User: The target is the phosphotransferase system phosphocarrier protein HPr from Thermosulfurimonas.

Target sequence: MKIEEEIEIKGRLGLHARPAAKLAKALNGLKAQVLIGRGEKLVDARSILDVLTLAASAGTRLRIVAEGEEAEKALNEIKRVLEAYA

Starting binder: SPELRSLARLVSKYPPRLRRRIQDLILRVVDRYPDAGPDELDRILIIEHDVAIERAAARGEAPREAVEAMRRRRARRAAQ

A model of the two together, with the target as the first chain:
């Protein structure tokens, strides 16, 4: 199963170290490969360091690609984390 | 912060073992300082990363670029 969705970063502090760390923790143990990015750059959402390189500020549209048995659950977890920092 | 993003780009080039160590470090720091704002958290992360690089260098496991960047940061700090 493969799901793609675009999400806008709404938190004024952007995707800084704390939400990046929470993304990695939320995806831990899920049976899905998750890529996240902007433009043509996609990185492993479990990699805090790679996520930080995206420089996703408020208003950035992030593309999320989740693939695997738990792809839907992974996408929902990402939305939950990003909304908590909106 | 621009400084943390620059550091993340450097770390993305590290060997996988060292990258994993730095990611574990980030997780620990974020948990340890729940009240730190973004700027303070970034400063702590940069300092803790440099301590980890110093230790890796003592074991012969640190990339040359990482050691050089750490030394430049230390020199700037000492000049202030």
């Amino acid at each position: 199963m493969k799901i793609e969705e675009e999400i806008e970063i709404k938190g004024r502090l952007g995707l800084h170290a704390r939400p990046a760390a929470k993304l990695a923790k939320a995806l831990n143990g899920l049976k899905a490969q998750v890529l996240i990015g902007r433009g043509e750059k996609l990185v492993d959402a479990r990699s805090i360091l790679d996520v930080l390189t995206l420089a996703a500020s408020a208003g950035t549209r992030l593309r999320i690609v989740a693939e695997g048995e738990e792809a839907e659950k992974a996408l929902n977890e990402i939305k939950r984390v990003l909304e908590a920092y909106a | 912060s621009p400084e943390l993003r620059s550091l993340a780009r450097l770390v993305s080039k590290y060997p996988p073992r060292l990258r994993r160590r730095i990611q574990d470090l980030i997780l620990r720091v974020v948990d340890r300082y729940p009240d730190a704002g973004p700027d303070e958290l970034d400063r702590i992360l940069i300092i803790e990363h440099d301590v980890a690089i110093e230790r890796a260098a003592a074991r012969g496991e640190a990339p040359r670029e990482a050691v050089e960047a750490m030394r430049r940061r230390r020199a700037r700090r000492a000049a202030q």

Model: Every structure here, and every gain, loss or tie, is computed rather than measured.

User: Could R9W, L27W and V30F give the binder a tighter hold on the target?

Model: No, the predicted hold is far looser. In the starting binder, R9 on helix 1 rests against target T53. On helix 2, L27 meets target A21, K25 and I48, and V30 meets target R18 and A21. The variant has no reliable placement. Three large rings may crowd the interface, but none can be singled out.

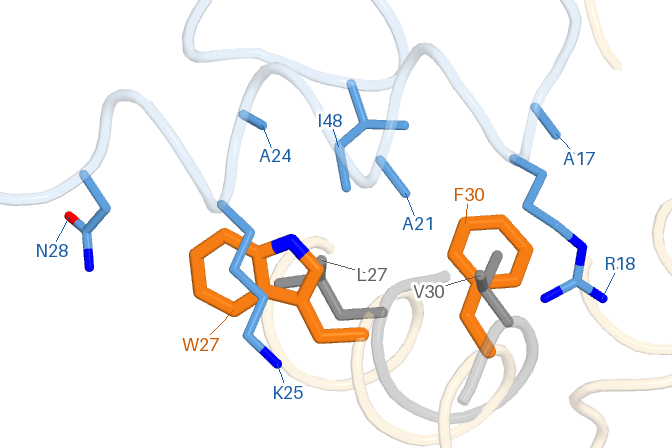
Binder changes L27W and V30F near target R18, A21, K25 and I48, with old side chains gray, new ones orange and target residues blue. The close-ups each come from a single predicted structure, whose polar contacts are dashed; a bond that most other predictions lack is treated as absent in the text.

User: True or false: the R5W, I22M, Q23L variant would outperform the starting design in binding the target.

Model: False, it is predicted to underperform badly. Originally, binder R5 touches target A55, binder I22 touches target L49, and binder Q23 hydrogen-bonds to the target backbone at R46 and I48. A leucine side chain cannot make those bonds, which may be one reason no dependable complex emerges.

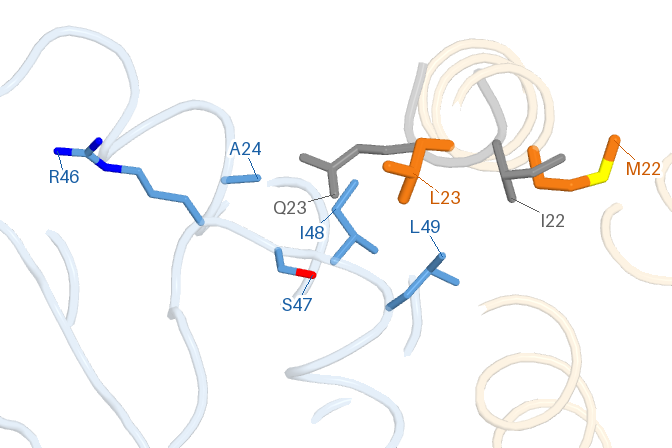
Binder changes Q23L and I22M beside target R46, S47, I48 and L49.

User: Would ordering R9Y, R19W and Q23T give me a better binder than I have now?

Model: No, expect a much worse binder. Binder W19 gains contact with target L49, but binder I22 loses it, and Y9 only grazes target T53. Binder T23 gives up the glutamine's bonds to the target backbone, perhaps because threonine is too short to reach.

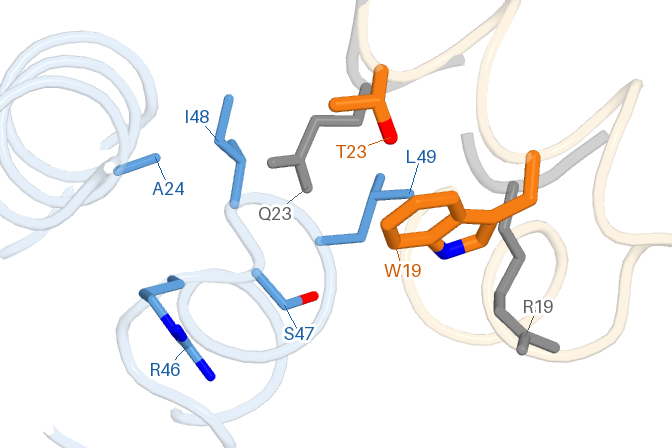
Binder changes Q23T and R19W with target R46, I48 and L49.

User: Could R5E and S12Q tighten the binder's hold?

Model: Yes, the modelled hold is tighter, and this variant becomes the current lead. Both changes sit on helix 1. Binder E5 lies against target A55, as the arginine does. Where binder S12 hardly reaches target D50, Q12 hydrogen-bonds to it and leans on target T53. Binder R9 also gains a bond to that threonine's backbone. Glutamine's longer reach plausibly helps, though the charge reversal at position 5 could contribute too.

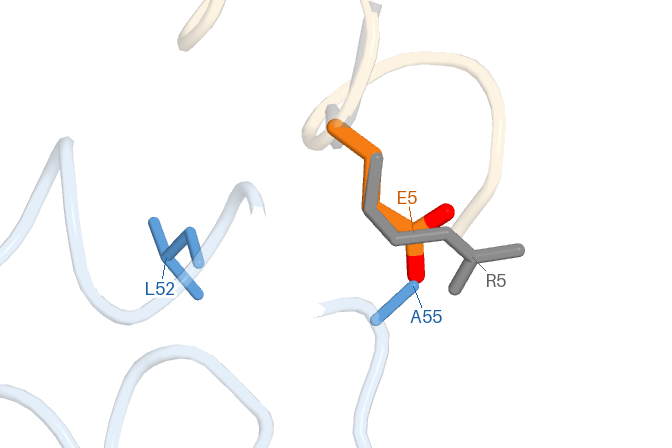
Binder change R5E near target L52 and A55.

User: True or false: adding Y33L, P34M and L41A would outperform the current lead.

Model: False, its computed binding is far weaker. In the binder's loop, L33 trades a backbone bond to target R18 for contact with target A21, while M34 bonds to that arginine and meets target A21, K22 and K25. On helix 3, A41 loses most of leucine's contact with target R18. Binder E5, A8 and R9 lose contacts too, suggesting a disturbance that spreads to helix 1.

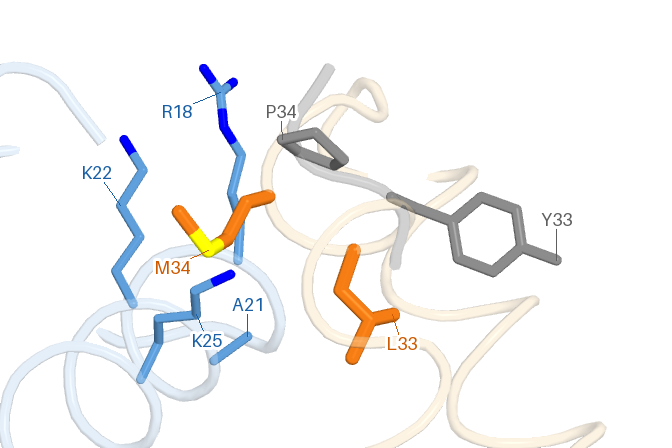
Binder changes P34M and Y33L near target R18, A21, K22 and K25, with the old binder laid onto the new pose.

User: Would I get a better binder by ordering A8F and D31W?

Model: No, the prediction is a much worse binder. Binder F8 keeps alanine's contact with target L49 and reaches target L52, but binder L4 loses L52 and binder R9 leaves target T53. D31W removes a salt bridge to target K25 and offers no stable replacement. Crowding along helix 1 and the missing charge pair could both matter.

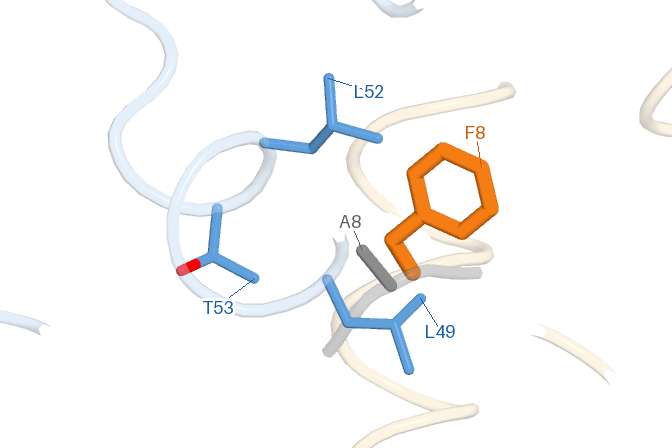
Binder change A8F beside target L49, L52 and T53.

User: Could L4W, Q12L and A36E give a tighter hold?

Model: No, a far looser hold is predicted. Binder W4 still meets target L52, and E36 keeps the loop's backbone bond to target R18. Binder L12, however, leaves target D50 and T53 for L49, which binder A8 no longer touches. Losing a polar partner for the aspartate may be part of the cost.

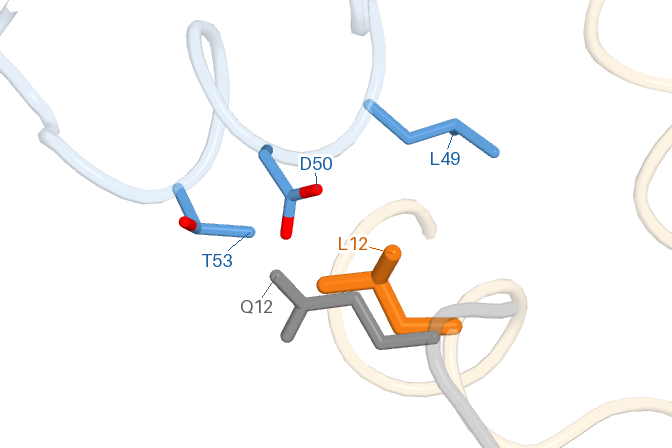
Binder change Q12L with target L49, D50 and T53.

User: True or false: the D31V, L41W variant would bind better than the current lead.

Model: False, it is expected to fall far behind. Binder V31 cannot form the salt bridge to target K25, and binder W41 sits against target A17 instead of R18. The whole binder shifts, with E5 leaving target A55 to pair with target K41 and R9 losing target T53. The new salt bridge apparently does not repay the losses.

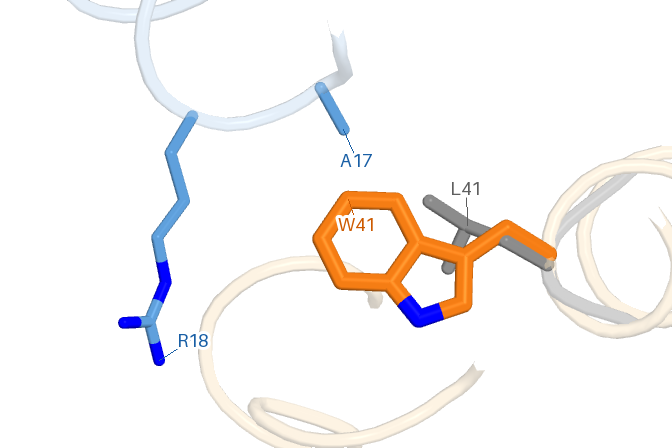
Binder change L41W near target A17 and R18, with the old binder laid onto the new pose.

User: Would ordering R19Y and V30L get me a better binder?

Model: No, a far worse one is predicted. Binder R19 only brushes target L49, whereas Y19 covers it and hydrogen-bonds to target S47 and D50. Binder L30 swaps target A21 for A17 and loses its backbone bond to target R18. The longer side chain may fit less well there, but the contacts do not clearly explain so large a drop.

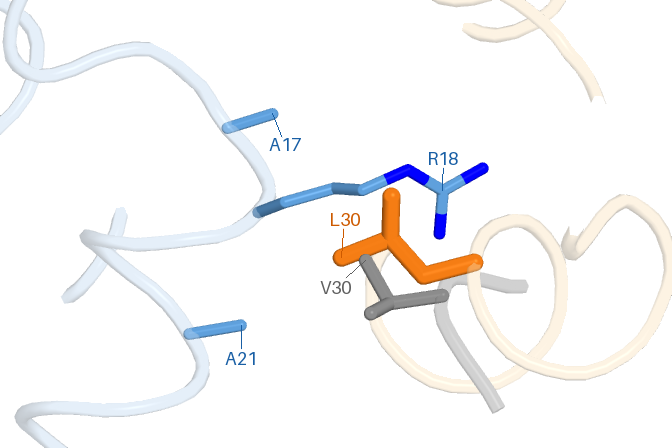
Binder change V30L beside target A17, R18 and A21.

User: Could Q23N, I26A and R43Q strengthen the hold on the target?

Model: Yes, the predicted hold is tighter, and all three join R5E and S12Q in the current lead. Binder N23 replaces glutamine's bonds to the target's R46 and I48 backbone with bonds to target S47 and the L49 backbone. Backbone NH groups are exposed at the start of a helix, which may suit a short amide here. Binder A26 still touches target I48 and L49 with less bulk, while Q43 makes no lasting contact. The credit cannot be divided among them.

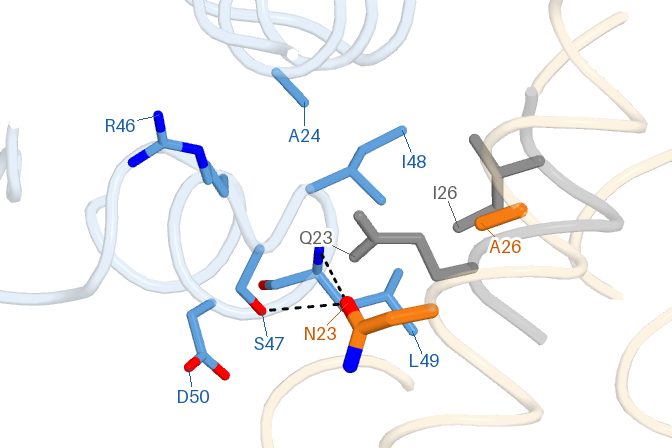
Binder changes Q23N and I26A near target R46, S47, I48 and L49.

User: True or false: the P2E, S6A, R73F variant would outperform the current lead.

Model: False, the two are predicted to roughly tie, so these changes are not kept. Binder positions 2 and 6 on helix 1 and 73 on helix 4 have no persistent contact with the target before or after, which fits a neutral result.

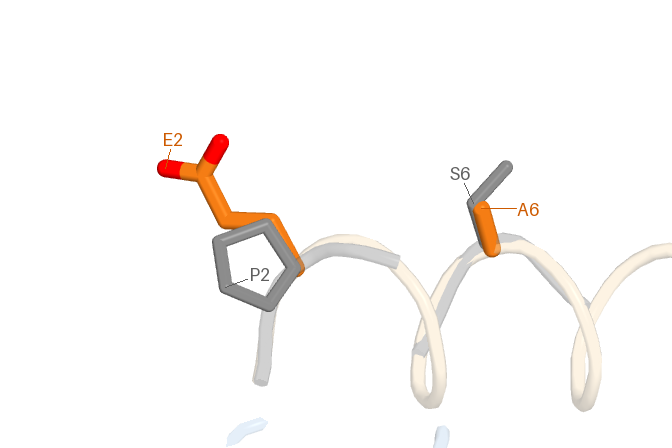
Binder changes P2E and S6A, with no target residue close enough to draw.

User: Would ordering L4F, Q12A and L27E improve on what I have now?

Model: No, expect a much worse binder. Binder F4 retains target L52, but A12 loses target T53, and binder E5 and R9 lose their contacts as well. Binder E27 keeps target I48 but lets go of target A21. A charge is probably unwelcome on that nonpolar patch.

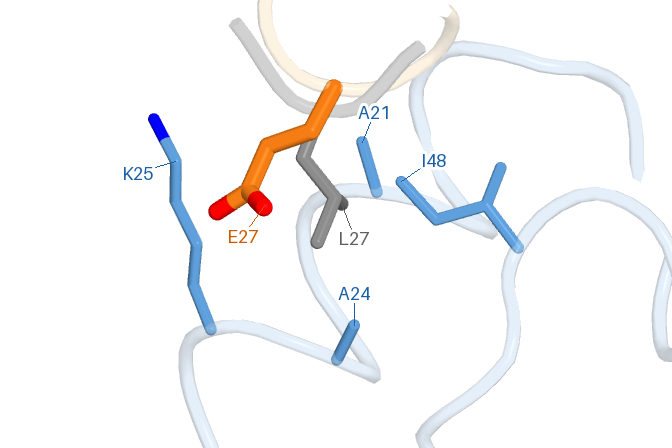
Binder change L27E with target A21, A24, K25 and I48.

User: Could A26Y, P34Y and L45R give the binder a tighter hold?

Model: No, the computed hold is far looser. In the current lead, A26 nestles against target I48 and L49, the P34 backbone bonds to target R18, and L45 skims target A17. The variant cannot be placed with confidence, so its contacts are unknown. One possibility is that tyrosine is too large for binder position 26.

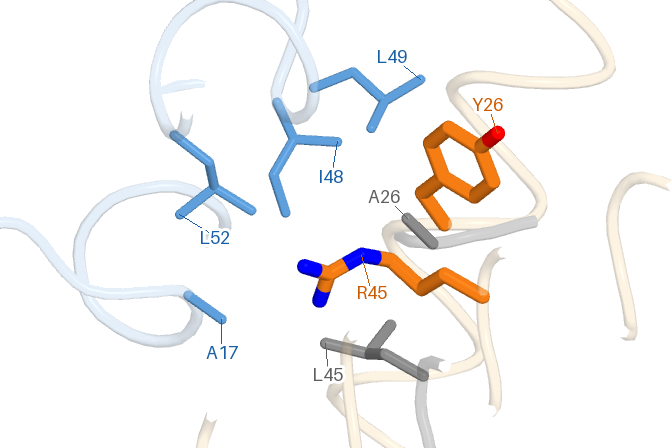
Binder changes A26Y and L45R near target A17, I48, L49 and L52.

User: True or false: I22P, N23H and D31N together would beat the current lead.

Model: False, predicted binding is much weaker, and no trustworthy bound arrangement appears. The changes remove binder I22 from target L49, replace the amide that bonds to target S47 and L49, and neutralize the partner of target K25. Proline may also distort binder helix 2, since it lacks the backbone NH that a helix uses.

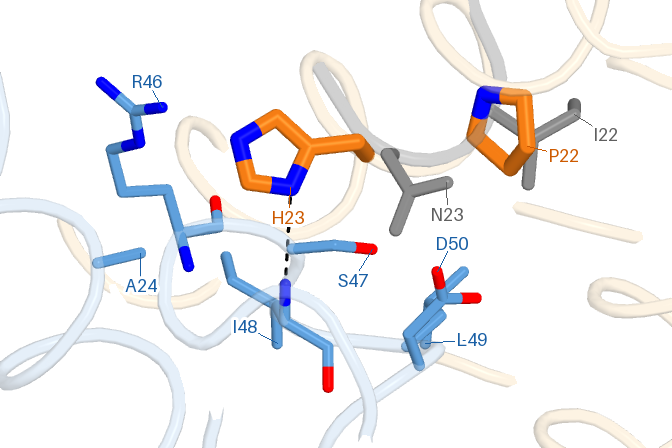
Binder changes N23H and I22P beside target S47, I48 and L49.

User: Would an order for E5Y, A8I and N23W bring me a better binder?

Model: No, it is modelled as far worse. Binder I8 extends from target L49 to L52 and T53, but binder L4, R9 and V11 lose their contacts with those residues, and Y5 loses target A55. As with A8F, added bulk may displace its neighbors. Binder W23 lies against target S47 and I48 without asparagine's hydrogen bonds.

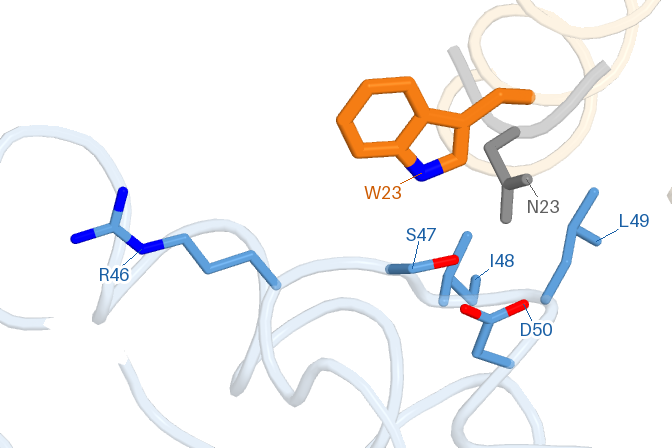
Binder change N23W with target S47, I48 and L49.

User: Could V11L and L41V make the hold tighter?

Model: No, it is predicted to be much looser. Binder L11 keeps valine's contact with target L49, yet on the same helix E5 loses target A55, and R9 and Q12 lose target T53. Binder V41 scarcely reaches target R18. Alanine and tryptophan also give up that packing, suggesting that leucine's size suits the spot.

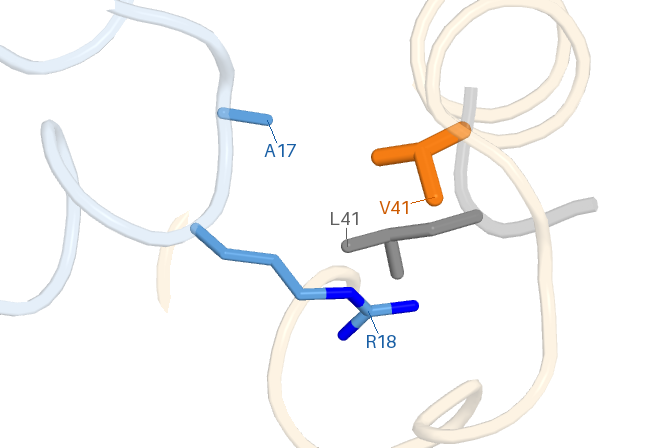
Binder change L41V near target A17 and R18.

User: True or false: the A26V, L27V variant would outperform the current lead.

Model: False, it is expected to underperform. Binder V26 keeps target I48 but loses L49, and binder V27 touches target K25 in place of A21 and I48. Binder N23 also loses its bonds to target S47 and L49. These modest changes in shape may alter how helix 2 seats.

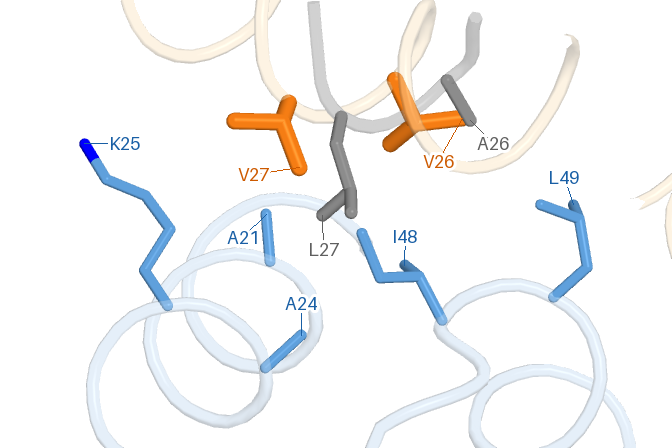
Binder changes L27V and A26V beside target A21, K25, I48 and L49.

User: Would ordering Q12N and V30E give me a better binder?

Model: No, the prediction is a worse binder. Binder E30 keeps valine's contacts and adds salt bridges to target R18, K22 and K25. But the shorter N12 loses target T53, binder N23 loses its hydrogen bonds, and binder A26 leaves target L49. Salt bridges on a surface compete with water, so they may be too weak to compensate.

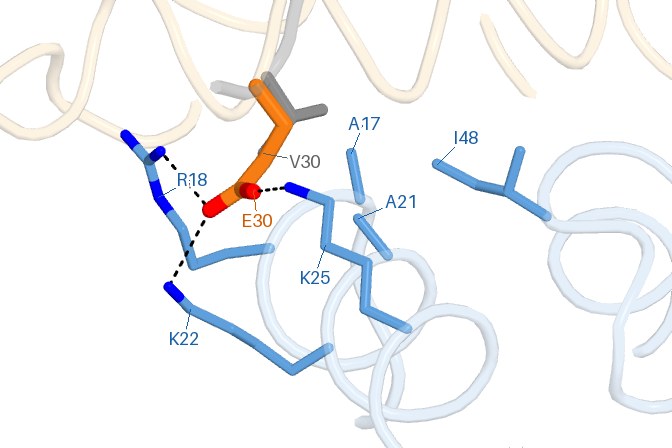
Binder change V30E with target R18, A21, K22 and K25.

User: Could P2E, E48Y and R55K give the binder a tighter hold?

Model: Yes, the computed hold is tighter, and this becomes the current lead. Binder position 2 on helix 1 and positions 48 and 55 on helix 3 stay out of regular contact with the target, so the contacts do not explain the gain. P2E also appears in the earlier tie, which hints at the helix 3 changes without isolating them.

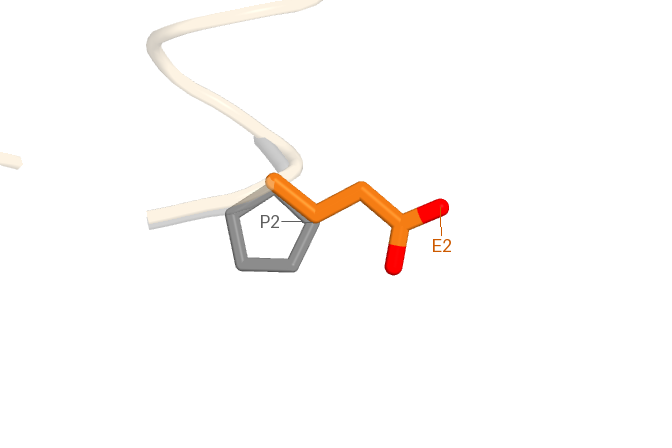
Binder change P2E, with no target residue near enough to show.

User: Which design is best overall?

Model: That latest lead, which is predicted to bind far better than the start. It carries P2E, R5E, S12Q, Q23N, I26A, R43Q, E48Y and R55K, and its interface is modelled with confidence.

Final binder: SEELESLARLVQKYPPRLRRRINDLALRVVDRYPDAGPDELDQILIIYHDVAIEKAAARGEAPREAVEAMRRRRARRAAQ

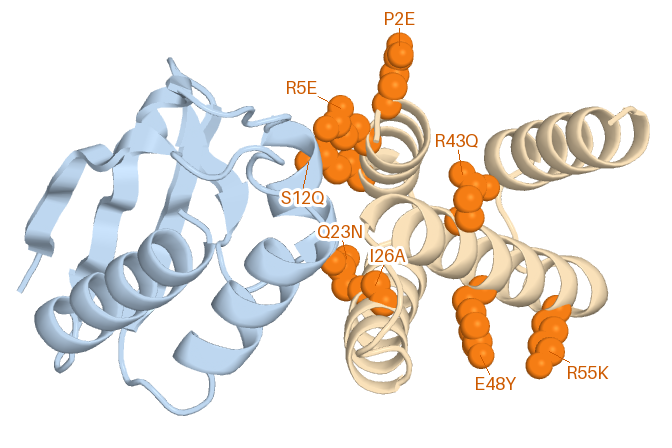
The whole final complex, with the target pale blue, the binder pale orange and side chains that differ from the start as orange spheres.

User: What does this target want from a binder?

Model: The predictions favor compact nonpolar side chains around target I48, L49 and L52, supplied by binder L4, A8, V11, I22 and A26. Binder L27 and V30 extend that surface over target A21. Along helix 1, E5 rests on target A55, and the long R9 and Q12 side chains reach target T53.

They also favor well-placed polar groups: a short amide at binder 23 for target S47 and the I48 and L49 backbone, and an acid at binder 31 for target K25. Target R18 bonds to the binder's loop backbone at Y33, P34 and A36 and lies against binder L41, while binder P38 meets target L13.

The predictions disfavor variants that add bulk at binder 8 or 26, drop the amide at 23 or the acid at 31, or replace Q12, L27, V30 or L41. Those changes all come in combinations, so each preference is an inference. Added rings or salt bridges appear to be a poor trade when they cost existing packing and hydrogen bonds.